# Mutating a nanobody against a Roadblock/LAMTOR2 domain-containing protein

The target is a bacterial Roadblock/LAMTOR2 domain-containing protein.

Target sequence: MSLDAQITAAMASVPECIAAGYVDMSTGMLMSVRTLETHPQEVLDMVAAATADLFQGPTVSEIERRFKRERGLPPNREIRYFKEMLVLSENLIHVFLRAPSHPDHAAVFVTRRTANVGMVLTKARMSMQALGEAVQGPAAG

Starting nanobody, numbered sequentially rather than by an antibody scheme: EVQLVESGGGVVQPGGSLRLSCVASRIDYIIYLMAWYRQTPGNQRDWLATINSSGSTKYADSVKGRFTVSRDNAKNTVYLQMNSLRPEDTALYYCRDKVHDYWGQGTLVTVSS

Predicted starting complex, target first:
Amino acid sequence: MSLDAQITAAMASVPECIAAGYVDMSTGMLMSVRTLETHPQEVLDMVAAATADLFQGPTVSEIERRFKRERGLPPNREIRYFKEMLVLSENLIHVFLRAPSHPDHAAVFVTRRTANVGMVLTKARMSMQALGEAVQGPAAG
Amino acid sequence: EVQLVESGGGVVQPGGSLRLSCVASRIDYIIYLMAWYRQTPGNQRDWLATINSSGSTKYADSVKGRFTVSRDNAKNTVYLQMNSLRPEDTALYYCRDKVHDYWGQGTLVTVSS
């Protein structure tokens, strides 16, 4: 099943989900996205860039670099500090999950604020294996 | 196994244009992120441009305004349109699937009078 199909399925599985996306954080670019309502591509691209900044932006990268130095680790050793982020705004729940099998990928889920946070997190986490499998090999499968 | 095949390289005069193509060997293969690179002898490969599945693009400053990356999903092909070519654009040009880390074998572009 393609990444596009798996994002659609993941969006359907997460309670009150209004958007789901899959981001390559190394480029800050969307690989796949689905939303309930049409949005300008520029806005969707900004979300992908923001996701990369949250996990791998200059401040986070500096924290990771200092942590490696403090532990005596080689500066080129890959350490990814943040794995999951839950951000609550007035009207929305944002869940950002670093992909376990692809450290430079992240999934993003946006739900209404009224959704049960625990169930949102549970369903979002459950979708990550299928998403990782969808990007591993040929997409049409 | 997927292979990426570049084509469209050749010899062109300064100021000329070429369009490179990158085709995935399997029609059922979805290209989510494709990047173009080039390499001169003795140097590392230089990133030029990236295009994602929706057609959004990013460019290196050195080629911005002269090169355009595009895609045709029906043909499973990504293009690099190169305009206003200069002798310093002479290089071996590669496409790379950034998701699966596949590289093509390259196509040679020579810009000379």

Every structure and outcome here is a computed prediction; nothing has been measured.

## Mutant 1: K58E+K98R

The binder's K58, in CDR2, hydrogen-bonds to the backbone of target T27 and rests against target M29. Its K98, in CDR3, also touches T27. If K58E+K98R is engineered into this binder, the target is predicted to find it a far looser partner.

The mutant has no reliable placement on the target. Reversing the charge at 58 is chemically more drastic than exchanging lysine for arginine, but either mutation could be responsible. The starting design remains the baseline.

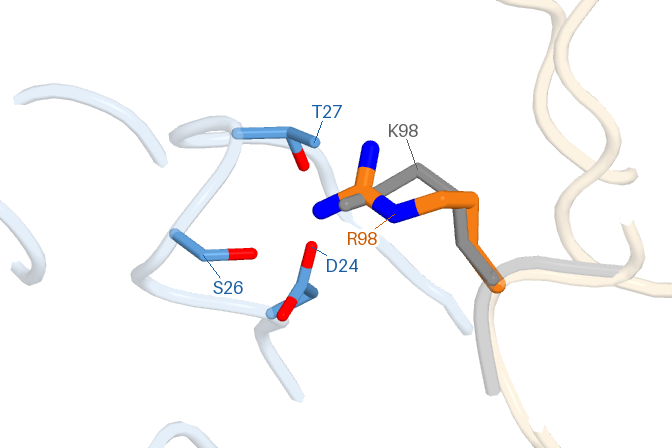
K98R overlaid on the baseline pose, with the old side chain in gray, the new one in orange, and target D24, S26 and T27 in blue. Here and below, any dashes link polar atoms that lie close in one sampled model; only those that persist from model to model count as bonds in the text.

## Mutant 2: D28Y+T57P

Binder D28, in CDR1, has no consistent target contact, while T57, in CDR2, only grazes target M29. Summary for D28Y+T57P: a large predicted setback.

The modelled complex is uncertain, and the old contacts do not explain why. Proline restricts the backbone and removes an amide hydrogen, so it may distort CDR2, although D28Y cannot be excluded. Neither mutation is kept.

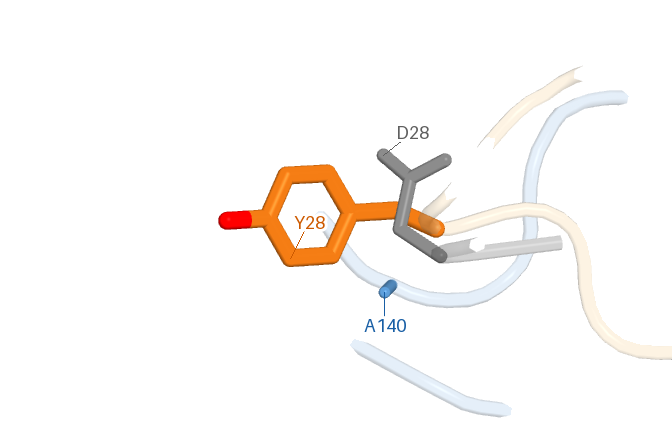
D28Y overlaid on the baseline pose, with target A140.

## Mutant 3: S54I+D101N

Binder S54, in CDR2, hydrogen-bonds to target Q41, while D101, in CDR3, has no regular partner. If S54I+D101N is tested, it is expected to come out ahead of the baseline.

I54 gives up the hydrogen bond and settles against target V33 and L44, while N101 stays unengaged. Covering these hydrophobic residues is plausibly worth more than a hydrogen bond that water could replace, though removing the charge at 101 may also help. Both mutations enter the baseline.

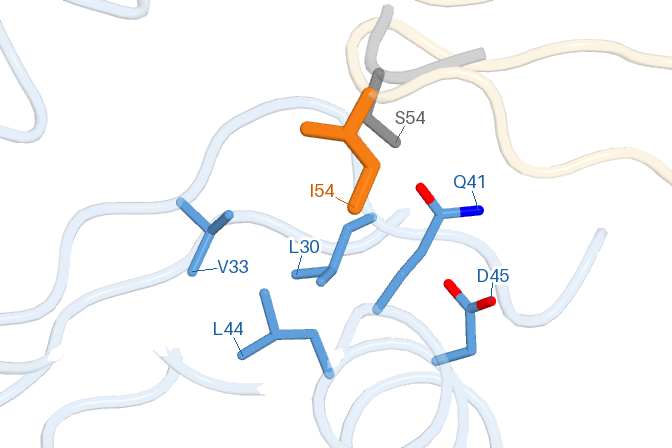
S54I with target L30, V33, Q41, L44 and D45.

## Mutant 4: Y32W+N52Y

Binder Y32, in CDR1, hydrogen-bonds to the backbone of target L3 and D4 and lies against both, as well as M31. Binder N52, in CDR2, touches target M29 and L30 and bonds to the L30 backbone. With Y32W+N52Y, the binder is predicted to bind the target far less readily.

No dependable arrangement emerges. Both replacements are larger, so they may crowd sites where the original side chains just fit against the target backbone. The baseline stands.

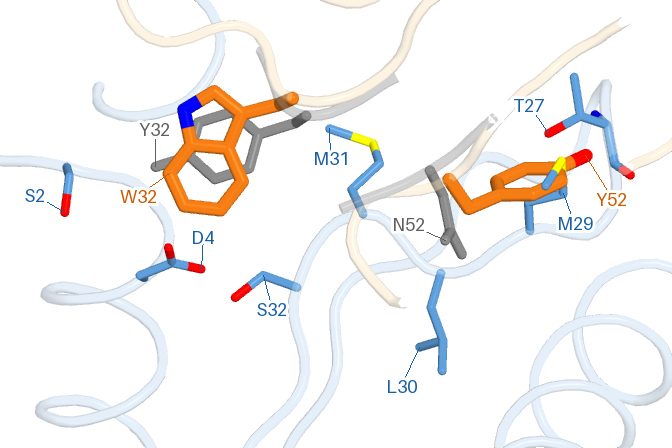
Y32W+N52Y overlaid on the baseline pose, with target residues including D4, M29, L30 and M31.

## Mutant 5: Y102M

Binder Y102, at the end of CDR3, makes no sustained contact with the target. If Y102M is made, the binder is predicted to bind the target about equally well.

Methionine finds no partner either, which probably explains why losing the aromatic ring matters so little here. The baseline keeps Y102.

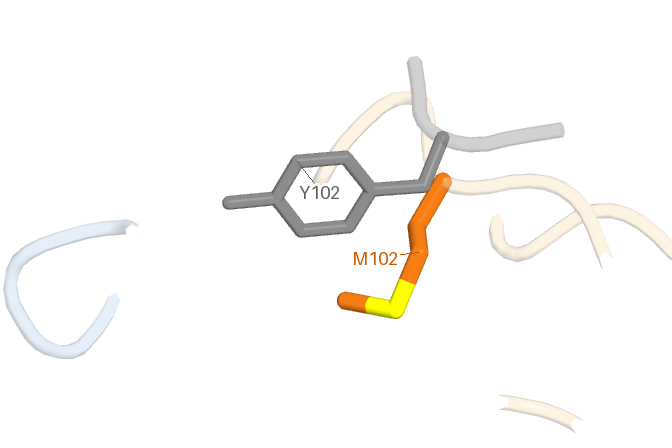
Y102M, with no target residue near enough to draw.

## Mutant 6: M34V+V99T

Binder M34, in CDR1, has no lasting target contact, while V99, in CDR3, leans on target M31. With M34V+V99T built into the binder, the target is expected to find it a tighter partner.

T99 keeps M31 and adds target V135, while V34 remains out of contact. Elsewhere, binder L33, I54 and H100 gain packing against target M31, Q41 and V135, respectively. Binder N52 loses its packing against target L30, and H100 loses its hydrogen bond to the V135 backbone.

Threonine resembles valine in shape but carries a hydroxyl, and position 34 usually faces the nanobody core. Together they may reseat the loops, so neither earns sole credit. Both are carried forward.

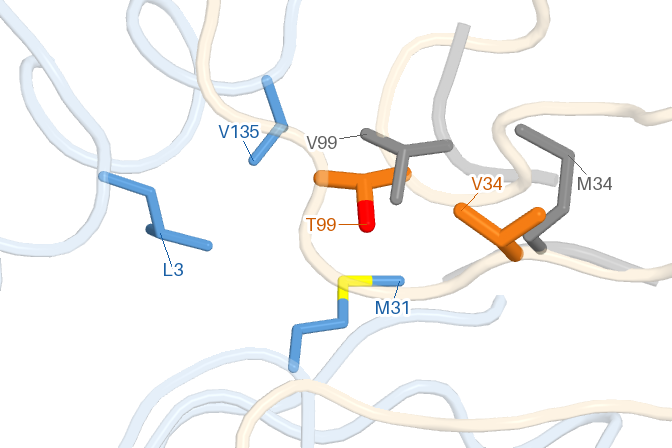
M34V+V99T with target L3, M31 and V135.

## Mutant 7: I54R+S56K

In CDR2, binder I54 now sits against target Q41 and L44, and binder S56 hydrogen-bonds to target Q41 and D45. In summary, I54R+S56K is a computed setback.

R54 touches target V33 and Q41 but loses L44. K56 reaches target M29 and D45 without reproducing the serine's hydrogen bonds. Positive charge near the acidic D45 apparently fails to make up for these losses, and the pair is dropped.

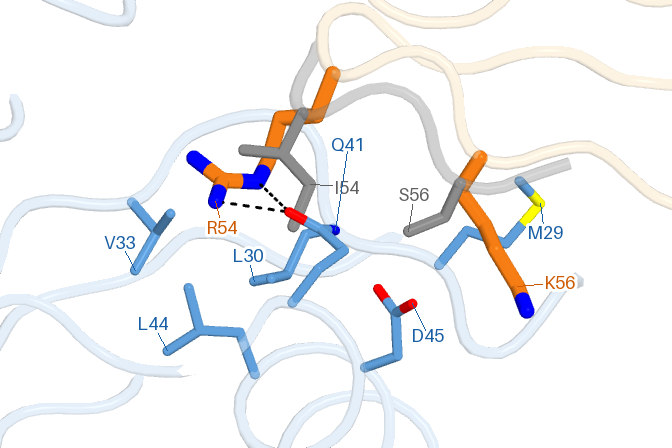
I54R+S56K with target M29, L30, V33, Q41, L44 and D45.

## Mutant 8: I54V

This mutation trims one carbon from binder I54, which spans target Q41 and L44. If I54V is tested, it is predicted to finish far behind the baseline.

V54 retains Q41 but no longer reaches L44. Since nothing else is mutated, the loss traces to position 54: being hydrophobic seems insufficient without the length to reach L44. Isoleucine stays.

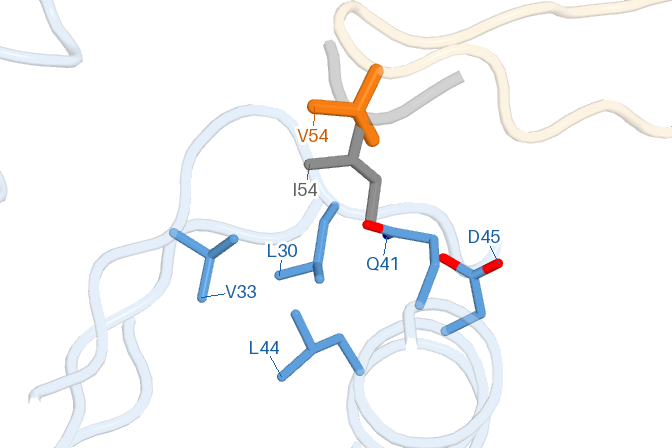
I54V with target L30, V33, Q41, L44 and D45.

## Mutant 9: S56V

Binder S56 supplies hydrogen bonds to target Q41 and D45. Carrying S56V, the binder is modelled as binding the target much less readily.

Its position on the target becomes uncertain. Valine lacks a hydroxyl and would put a branched, nonpolar group beside polar partners. Together with the lysine in mutant 7, this suggests that the site prefers a small hydrogen-bonding residue. Serine is retained.

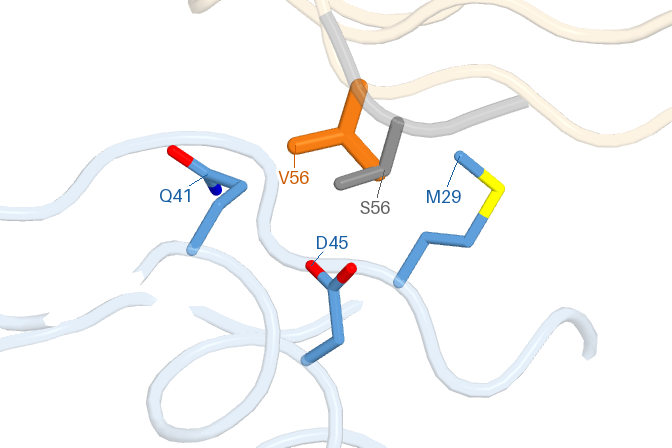
S56V with target M29, Q41 and D45.

## Mutant 10: Y32A+H100F

Binder Y32 engages target L3, D4 and M31. Binder H100, in CDR3, now hydrogen-bonds to the backbone of target A134 and touches V135. If Y32A+H100F is made, the binder is expected to bind the target far worse.

The new contacts cannot be assigned reliably. Alanine removes the tyrosine's ring and hydroxyl, while phenylalanine lacks histidine's hydrogen-bonding nitrogens. Either loss could account for the result, and the baseline is unchanged.

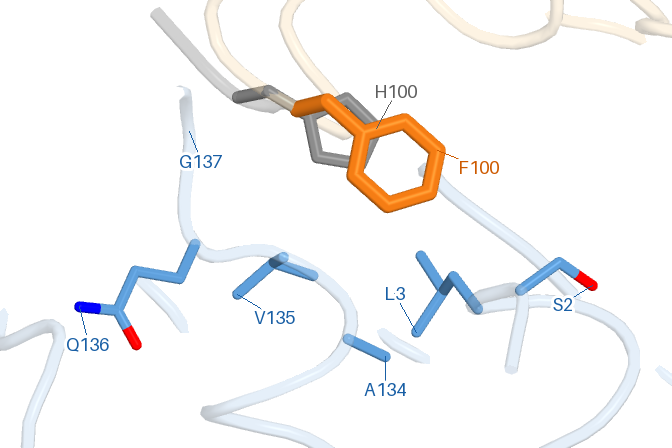
H100F with target S2, L3 and A134 through G137.

## Mutant 11: Y102M

In the present baseline, which includes M34V+V99T, binder Y102 lies against target G137 and P138. If Y102M is engineered into this version, the target is predicted to find it a tighter partner.

M102 touches only P138, so added contacts do not explain the gain. Flexible methionine may simply fit the proline better than a rigid ring does. The same mutation is neutral in mutant 5, where this position is unengaged, which shows how an effect can depend on its background. Y102M joins the baseline.

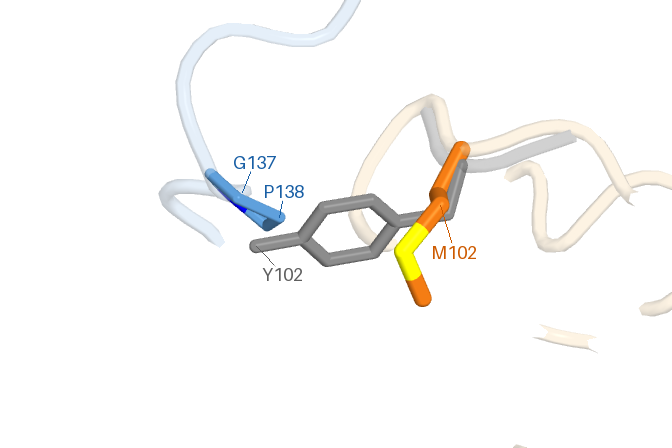
Y102M with target G137 and P138.

## Mutant 12: N52F+S53Q

In CDR2, binder N52 touches target M29 and hydrogen-bonds to the backbone of target L30, while binder S53 bonds to the backbone of target M31. The prediction for N52F+S53Q, in short: a major setback.

No well-defined complex results. Phenylalanine cannot supply a side-chain hydrogen bond, and glutamine may be too long to replace serine. As in mutant 4, an aromatic residue at 52 accompanies a large loss, though neither mutant isolates it. Both mutations are discarded.

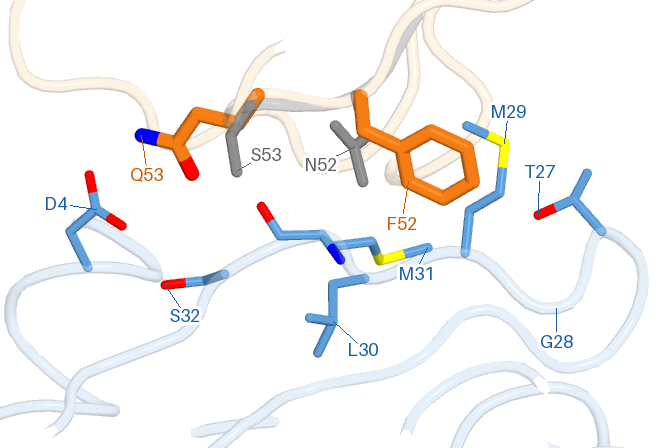
N52F+S53Q overlaid on the baseline pose, with target D4 and T27 through S32.

## Mutant 13: K58R

Binder K58 still bonds to the backbone of target T27 and rests on target M29. If K58R is tested, it is expected to come out behind the baseline.

R58 keeps both interactions and the positive charge, so the contacts leave the decline unexplained. Its broader guanidinium tip may fit less comfortably. Lysine remains.

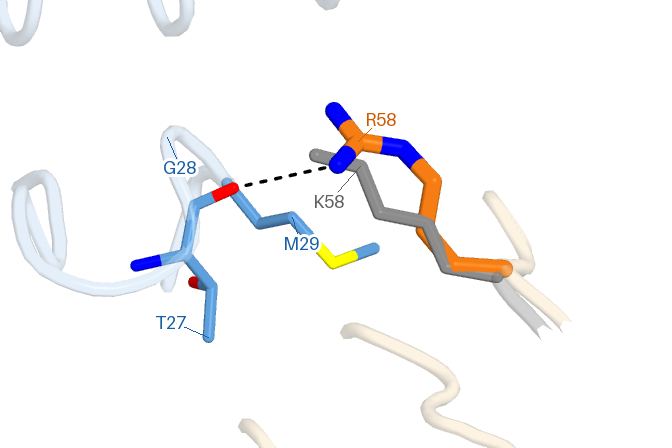
K58R with target T27, G28 and M29.

## Mutant 14: I54V+G55D

Binder I54 contacts target Q41 and L44, and its CDR2 neighbor G55 just brushes Q41. With I54V+G55D, the binder is computed to bind the target far less readily.

V54 again loses L44, and D55 finds no stable partner. Because I54V alone already causes a large predicted loss, little can be concluded about aspartate at 55. Neither is adopted.

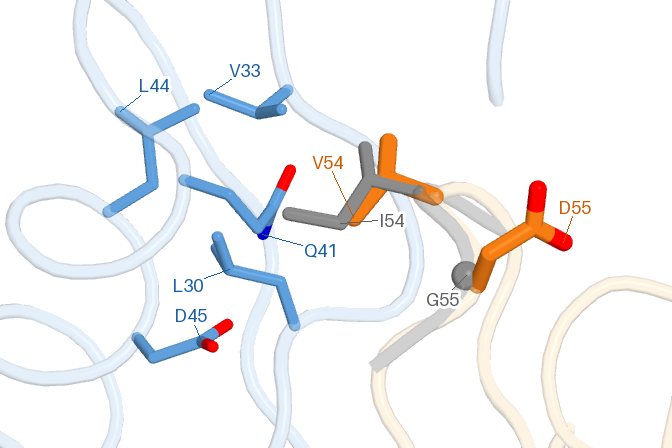
I54V+G55D with target L30, V33, Q41, L44 and D45.

## Mutant 15: G55V+N101Y

Binder G55 makes only glancing contact with target Q41, and binder N101 has no consistent partner. If G55V+N101Y is made, the binder is predicted to bind the target much worse.

Y101 gains hydrogen bonds and packing with target H102 and H105. V55 still only skims Q41, however, and binder I54 loses its contact with that residue. Glycine permits turns that valine resists, so CDR2 may be strained, although the tyrosine could also contribute to the loss. The baseline holds.

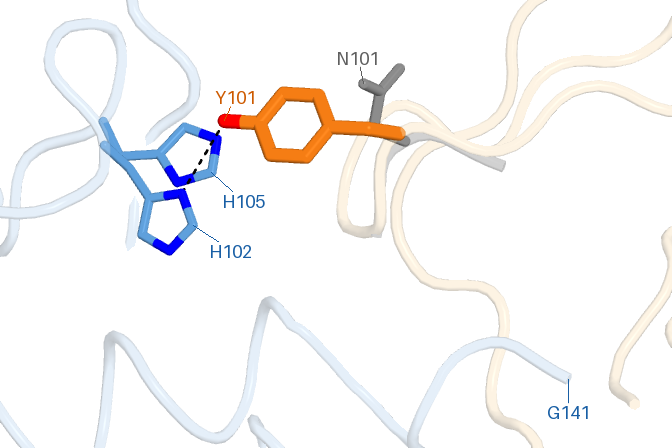
N101Y with target H102, H105 and G141.

## The final design

The best design is mutant 11, which carries M34V+S54I+V99T+D101N+Y102M. It is predicted to bind far better than the starting nanobody, and its interface is modelled with confidence.

Final sequence: EVQLVESGGGVVQPGGSLRLSCVASRIDYIIYLVAWYRQTPGNQRDWLATINSIGSTKYADSVKGRFTVSRDNAKNTVYLQMNSLRPEDTALYYCRDKTHNMWGQGTLVTVSS

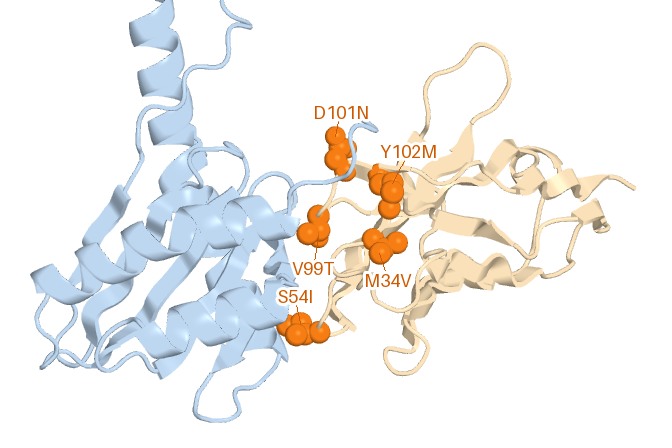
The final complex, with the target in pale blue, the binder in pale orange, and side chains that differ from the start as orange spheres.

## What this target wants from a binder

The predictions favor a binder that covers the target's M29 and M31 while hydrogen-bonding to the nearby backbone. Binder L33 and T50 provide packing, the compact polar N52 and S53 meet the backbone, and K58 and K98 contact target T27, with lysine preferred over arginine at 58. Binder Y32 combines aromatic packing with hydrogen bonds near the target's N-terminus.

Within CDR2, the favored combination is a hydrophobic residue at 54 long enough to reach target L44, as isoleucine is, and a small hydroxyl at 56 for target Q41 and D45. In CDR3, the binder's small T99, hydrogen-bonding H100 and flexible M102 engage target A134, V135 and P138. Binder V34 and N101 accompany gains, but their separate contributions are unknown.

The predictions argue most directly against valine at 54 or 56. Paired mutations also caution, less conclusively, against resizing Y32, enlarging 52 or 53, replacing G55 or H100, putting proline at 57, adding positive charge at 54 and 56, or reversing the charge at 58. Overall, they favor side chains of matching length and chemistry over those that merely add bulk or contacts.